Scientist: The target is a pentapeptide repeat-containing protein from an unclassified Streptomyces, possibly just one domain: MPRHSNFRFAFFTGADLRDAGLENFDLSGASLDNANMSGVKLPNADLRHAFLGGANLTNARLGAADMTGADLGGANLHNAHLSRPRKPVRPTRAPT

The starting design is a 92-residue minibinder: MPRVDIKKLSPEGLELYLEEAKETLKINIEELAKLYAKSDKANVAKLLRASVKNIPEPFKEGVKEVLKEAAEETKDPEFKKLIEEIIEENFN

Where do they meet?

Colleague: On target loops rich in phenylalanine, including Phe7, Phe9, Phe11, Phe12 and Phe25. The binder uses two helices and nearby loops. Nothing here is measured: the structures are predictions, and each effect comes from comparing modelled interfaces. Every trial mutates the parent, the best binder so far.

Scientist: The first trial changes arginine 3 to lysine and isoleucine 27 to leucine. Arg3 forms salt bridges with target Asp33 and Asp71 and rests on Phe51; Ile27 touches target Asn6. What happens?

Colleague: The binder is predicted to bind more weakly. Leu27 keeps its contact, but Lys3 only grazes target Asp33. Arginine's broad charged tip may suit this spot better.

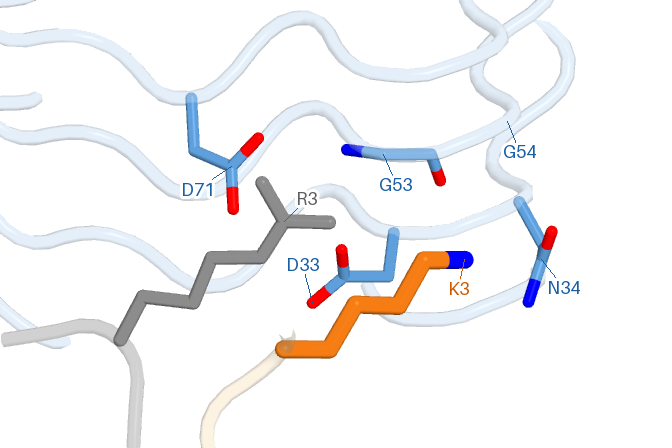
Arginine 3 to lysine near target Asp33 and Asp71, old binder overlaid on the new pose, with the old side chain gray, the new orange and target residues blue. Only one of the repeated predictions is pictured each time, with dashes for its possible hydrogen bonds; the description keeps to bonds found in a majority of the models.

Scientist: What about leucine 47 to phenylalanine with isoleucine 55 to phenylalanine? Leu47 lies against target Leu22 and Phe25, Ile55 against target Phe11.

Colleague: That pair is predicted to bind much more weakly. Phe55 stays on target Phe11, and Phe47 adds target Phe7, Phe12 and Leu17, but binder Ser51 loses Phe12. The ring at 47 may crowd its neighbors.

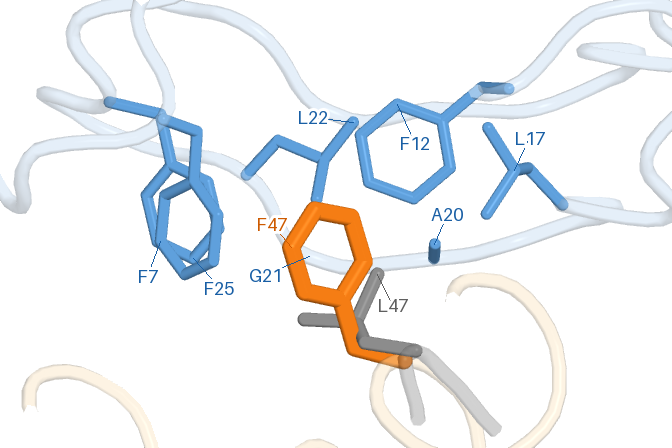
Leucine 47 to phenylalanine among target Phe7, Phe12, Leu17, Leu22 and Phe25.

Scientist: Binder Glu31 lies along target Ser5, Asn6 and Phe7. Suppose we try glutamate 31 to valine, plus isoleucine 55 to methionine at the Phe11 contact?

Colleague: Predicted binding is far weaker. Val31 reaches only target Ser5, and Met55 finds no stable partner. Either loss could be responsible.

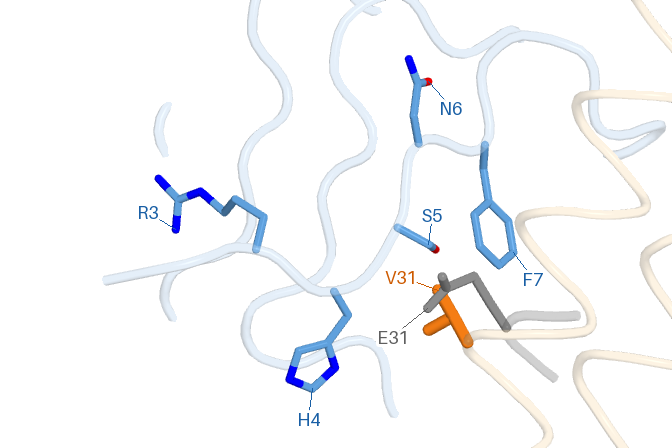
Glutamate 31 to valine beside target Ser5, Asn6 and Phe7.

Scientist: And glutamate 31 to aspartate with asparagine 43 to threonine? Asn43, in the second helix, hydrogen-bonds to the backbone of target Gly21.

Colleague: This is expected to bind much more weakly. The complex has no reliable predicted arrangement, so contacts can't explain the result.

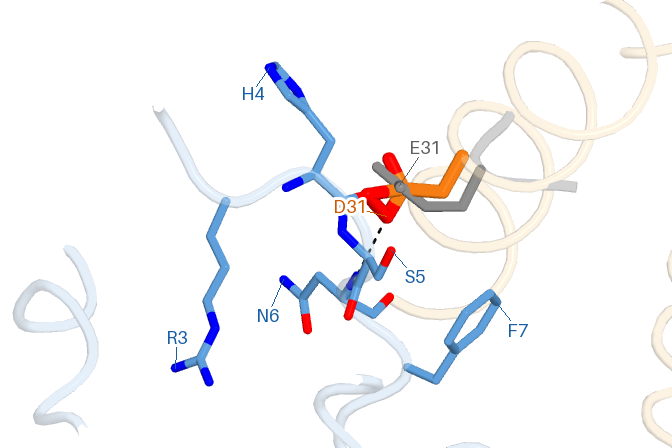
Glutamate 31 to aspartate near target Ser5, Asn6 and Phe7.

Scientist: Take glutamate 31 to aspartate again, now with leucine 32 to methionine. Leu32 touches target Phe7.

Colleague: Predicted binding is about unchanged. Asp31 only brushes the target, while Met32 spreads across target Ser5, Phe7 and Phe25, perhaps compensating. That casts suspicion on Thr43 in the previous trial.

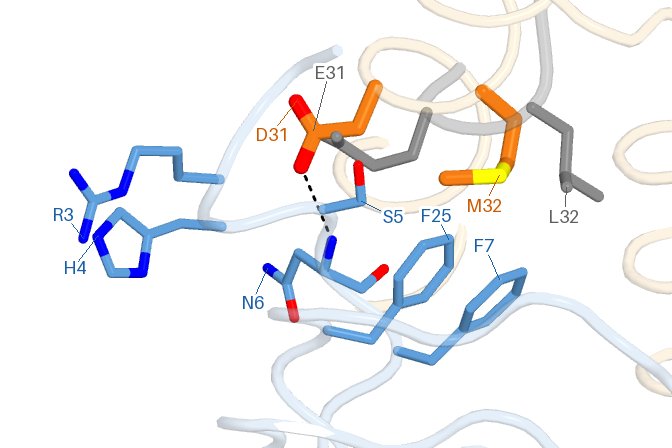
Glutamate 31 to aspartate and leucine 32 to methionine near target Ser5, Phe7 and Phe25.

Scientist: How about isoleucine 6 to proline and isoleucine 55 to tyrosine? Both sit in loops, Ile6 without a lasting target contact and Ile55 on target Phe11.

Colleague: Together they are predicted to bind more tightly, and this becomes the parent. Tyr55 meets target Phe11, plausibly a favorable pairing of rings. Pro6 makes no steady contact but might stiffen its loop, so the credit is uncertain.

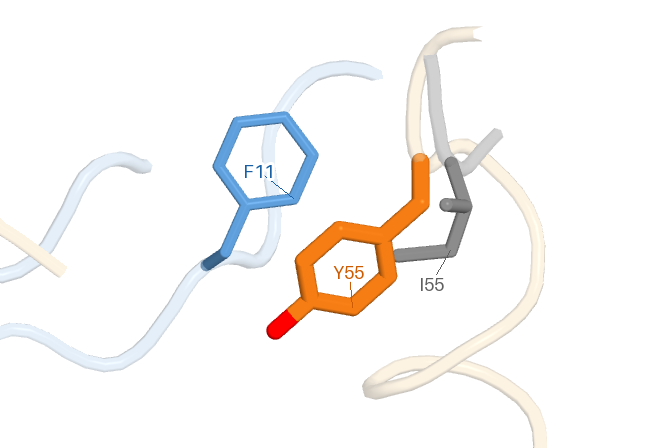
Isoleucine 55 to tyrosine beside target Phe11.

Scientist: Next come asparagine 28 to aspartate and lysine 46 to arginine. Asn28 bonds to target Asn6's backbone and touches Phe7; Lys46 bonds to target Arg18's backbone and touches Ala20.

Colleague: The variant is predicted to bind more weakly. Arg46 gains a salt bridge with target Asp16, and Asp28 bonds to target Arg8's backbone, but binder Glu31 loses Asn6 and Phe7. Two neighboring acids may repel each other.

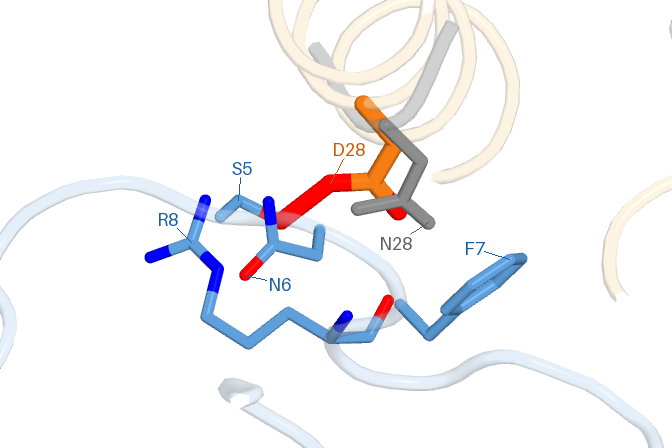
Asparagine 28 to aspartate near target Asn6, Phe7 and Arg8, old binder overlaid on the new pose.

Scientist: What of methionine 1 to arginine and asparagine 43 to aspartate? Met1 rests on target Phe9, and Asn43 holds target Gly21.

Colleague: Much weaker binding is predicted. Arg1 still touches Phe9, but Asp43 lets go of the target. Aspartate lacks asparagine's hydrogen-bond donor, which the Gly21 backbone may need.

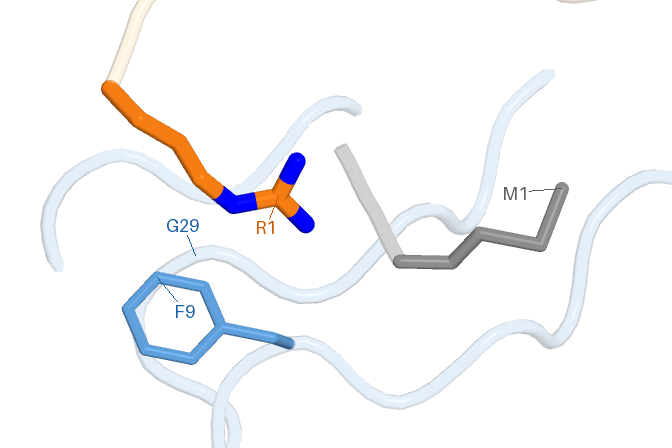
Methionine 1 to arginine near target Phe9, old binder overlaid on the new pose.

Scientist: Then lysine 46 to tyrosine, at target Arg18 and Ala20, with proline 56 to valine, at target Phe11?

Colleague: They are predicted to bind far more weakly. Tyr46 adds hydrogen bonds to target Asp16, but Val56 leaves Phe11, and binder Ser51 loses target Phe12. Proline may shape this loop for the aromatic patch.

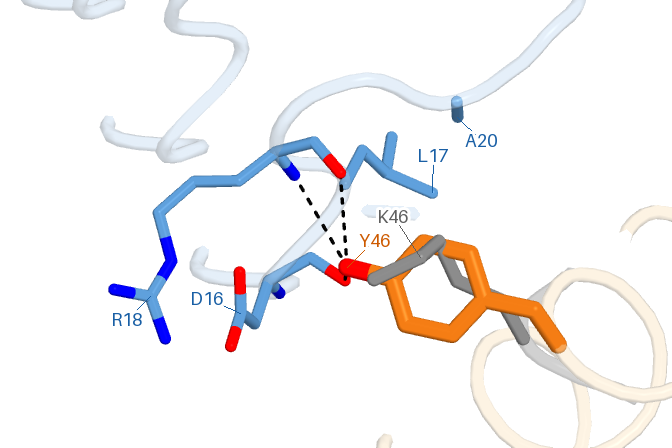
Lysine 46 to tyrosine near target Asp16, Leu17, Arg18 and Ala20.

Scientist: Consider valine 4 to proline and asparagine 54 to serine. Val4 has no stable target contact; Asn54 bonds to the backbone of target Thr13 and Gly14.

Colleague: This version is predicted to bind more tightly and takes over as parent. Ser54 nestles against target Phe12 and Thr13, and binder Ser51 gains a bond to target Phe11's backbone. A smaller residue may let the helix settle closer, though Pro4, still off the target, could contribute.

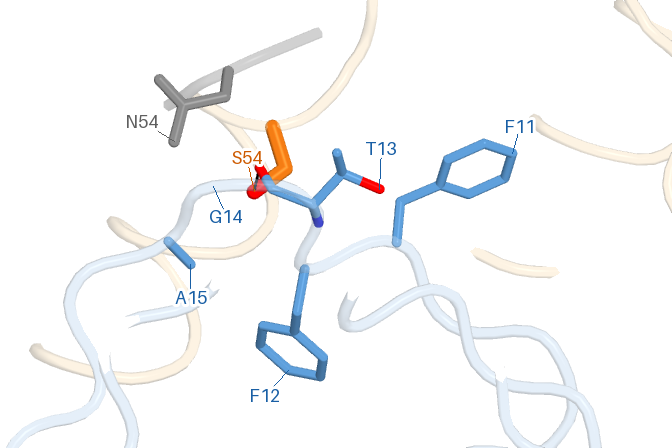
Asparagine 54 to serine near target Phe11, Phe12, Thr13 and Gly14.

Scientist: What follows from asparagine 43 to methionine and alanine 50 to tryptophan? The old residues touch target Gly21 and Phe12, respectively.

Colleague: The prediction is weaker binding. Met43 loses the hydrogen bond, and Trp50 lies on target Gly14, Ala15 and Asp16 instead of Phe12. It may be too large for alanine's niche.

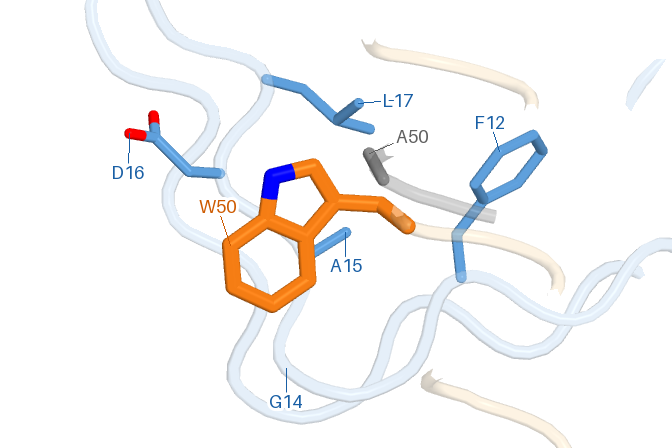
Alanine 50 to tryptophan near target Phe12, Gly14, Ala15 and Asp16.

Scientist: And leucine 32 to methionine, on target Phe7, with asparagine 43 to histidine, on target Gly21?

Colleague: That binder is expected to bind more weakly. Met32 keeps Phe7, and His43 keeps the backbone bond while adding target Ala20. Binder Lys46 loses target Leu17, but the contacts offer no clear explanation.

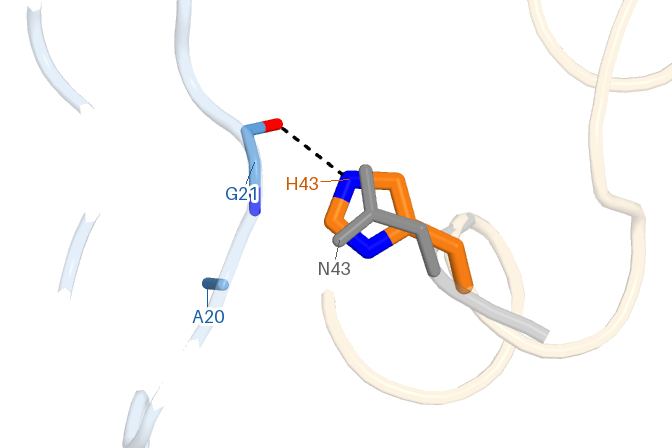
Asparagine 43 to histidine beside target Ala20 and Gly21.

Scientist: In this parent, Glu31 also bonds to target Asn6's backbone. What about glutamate 31 to aspartate with alanine 50 to methionine, facing target Phe12?

Colleague: Binding is predicted to weaken. Met50 touches target Phe12 and Leu17, while Asp31 shifts to target His4 and Ser5. The shorter acid seems unable to span the same stretch, though Met50 may share the blame.

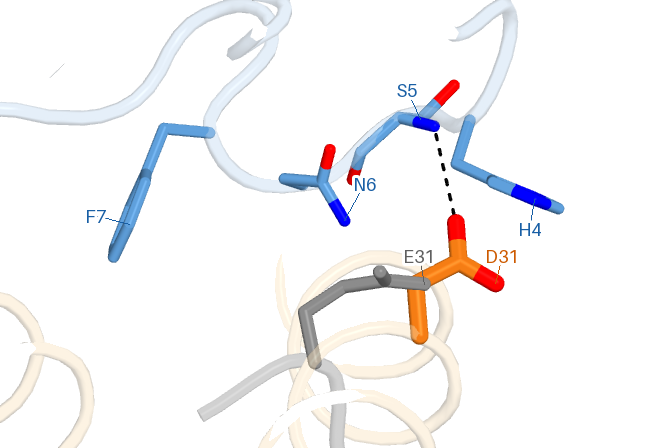
Glutamate 31 to aspartate beside target His4, Ser5, Asn6 and Phe7.

Scientist: Suppose we make glutamate 31 to lysine, along that stretch, and tyrosine 55 to leucine, on target Phe11?

Colleague: It is predicted to bind far more weakly, with no trustworthy placement on the target. Both the reversed charge and the missing ring are suspects.

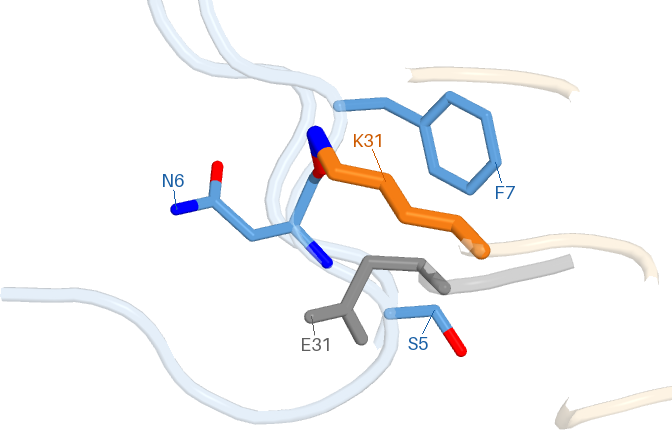
Glutamate 31 to lysine near target Ser5, Asn6 and Phe7.

Scientist: Now threonine 24 to asparagine and leucine 32 to lysine. These first-helix residues touch target Phe9 and Phe7, respectively.

Colleague: Predicted binding becomes much weaker. Both keep their partners, but binder Glu31 loses target Phe7 and its Asn6 bond. Burying lysine's charge against an aromatic ring is probably costly.

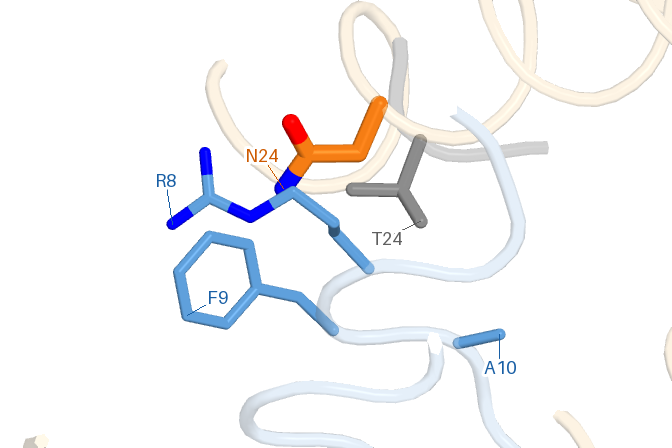
Threonine 24 to asparagine near target Arg8, Phe9 and Ala10.

Scientist: How do glutamate 31 to arginine and leucine 32 to aspartate fare, given that both old residues touch target Phe7?

Colleague: They are predicted to bind much more weakly. The binder shifts, Arg31 sits near the similarly charged target Arg8, and Asp32 lies against Phe7. Repulsion and a charge on an oily surface probably outweigh the new hydrogen bonds.

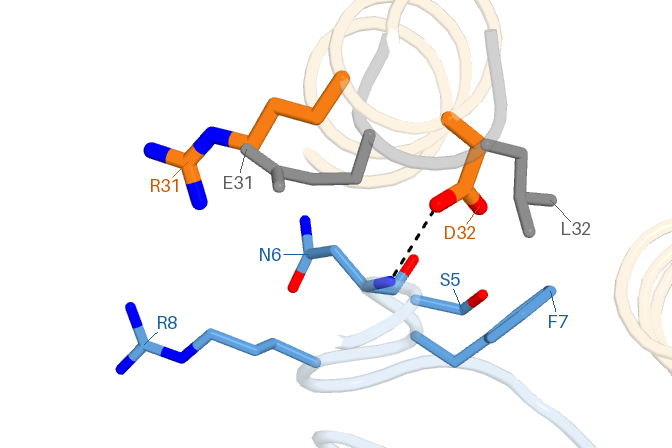
Glutamate 31 to arginine and leucine 32 to aspartate near target Asn6, Phe7 and Arg8, old binder overlaid on the new pose.

Scientist: And threonine 24 to tryptophan, at target Phe9, with glutamate 31 to alanine, along target Ser5 to Phe7?

Colleague: Predicted binding stays roughly level. Ala31 retains only target Asn6, while Trp24 covers target Arg8 and Phe9, possibly offsetting the loss. So glutamate is not indispensable.

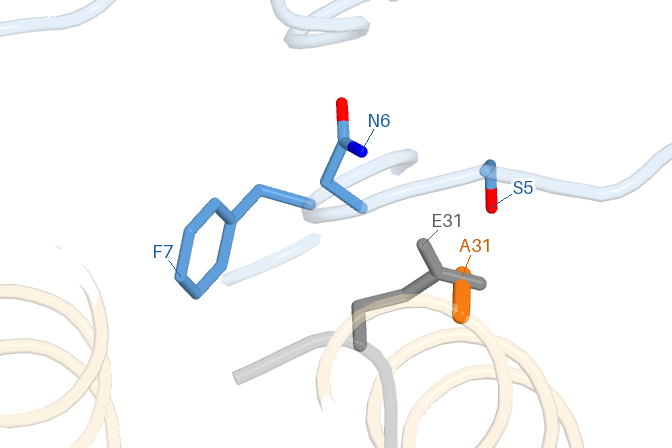
Glutamate 31 to alanine beside target Ser5, Asn6 and Phe7.

Scientist: What if isoleucine 27 to leucine, at target Asn6, joins leucine 47 to phenylalanine, at target Leu22 and Phe25?

Colleague: The combination is predicted to bind far more weakly. Phe47 again touches more residues, but Leu27 loses its contact and binder Arg3 loses target Asp33 and Phe51. Crowding by the ring fits both Phe47 trials, though neither isolates it.

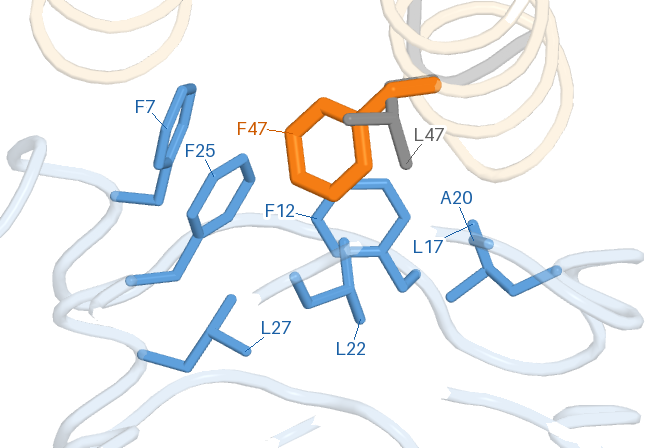
Leucine 47 to phenylalanine among target Phe7, Phe12, Leu17, Leu22 and Phe25.

Scientist: Take asparagine 28 to histidine and serine 51 to glutamine. Asn28 bonds to target Asn6's backbone and touches Phe7; Ser51 bonds to target Phe11's backbone and touches Phe12.

Colleague: These are predicted to bind more tightly, and both are kept. His28 lies on target Phe7 and Ala10 and bonds to Arg8's backbone. Gln51 keeps Phe12, and binder Lys46 gains a salt bridge with target Asp16. Histidine may help by combining a ring with hydrogen bonding.

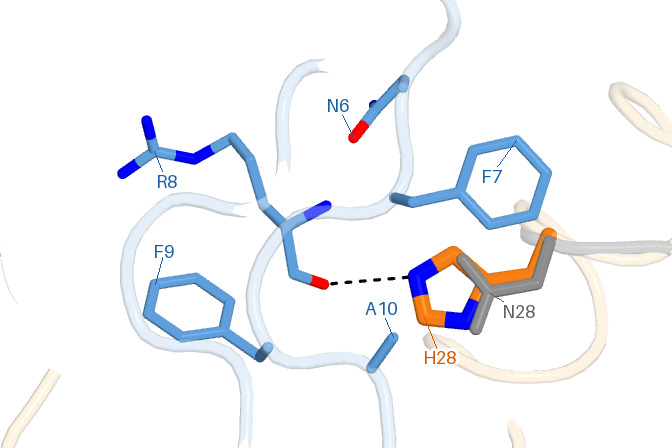
Asparagine 28 to histidine near target Phe7, Arg8 and Ala10.

Scientist: Which design comes out best?

Colleague: That one, carrying Pro4, Pro6, His28, Gln51, Ser54 and Tyr55. It is predicted to bind much more tightly than the start, with a confidently modelled interface: MPRPDPKKLSPEGLELYLEEAKETLKIHIEELAKLYAKSDKANVAKLLRAQVKSYPEPFKEGVKEVLKEAAEETKDPEFKKLIEEIIEENFN

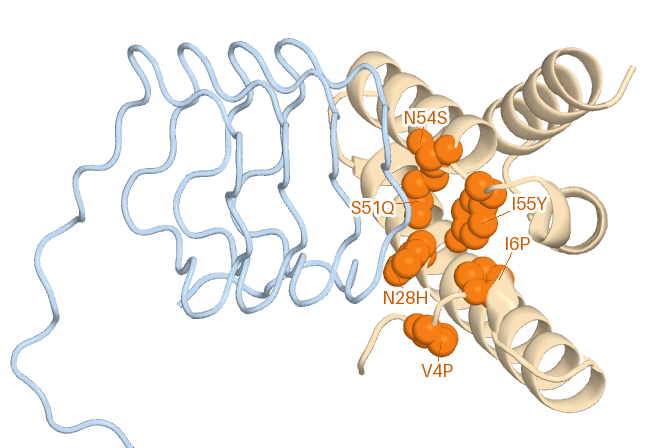
The final complex, target pale blue and binder pale orange, with side chains that differ from the start as orange spheres.

Scientist: So what does this target want from a binder?

Colleague: Since mutations came in pairs, individual preferences are inferences. The predictions favor well-fitted cover for its phenylalanines: binder His28 and uncharged Leu32 on Phe7, leucines 35 and 47 on Phe25, small Ala50 and Ser54 with Gln51 on Phe12, and Tyr55 and Pro56 on Phe11.

Around that core, they favor polar anchors: binder Arg3 at target Asp33, Glu31 along Ser5 to Phe7, Asn43 at the Gly21 backbone, and Lys46 near Asp16 and Arg18. Prolines at binder positions 4 and 6 may steady their loop.

They disfavor charge at 32, positive charge at 31, an acid at 28, bulk at 47 or 50, and replacing Asn43 or Pro56. Extra contacts alone do not ensure tighter predicted binding, especially when neighboring residues lose theirs.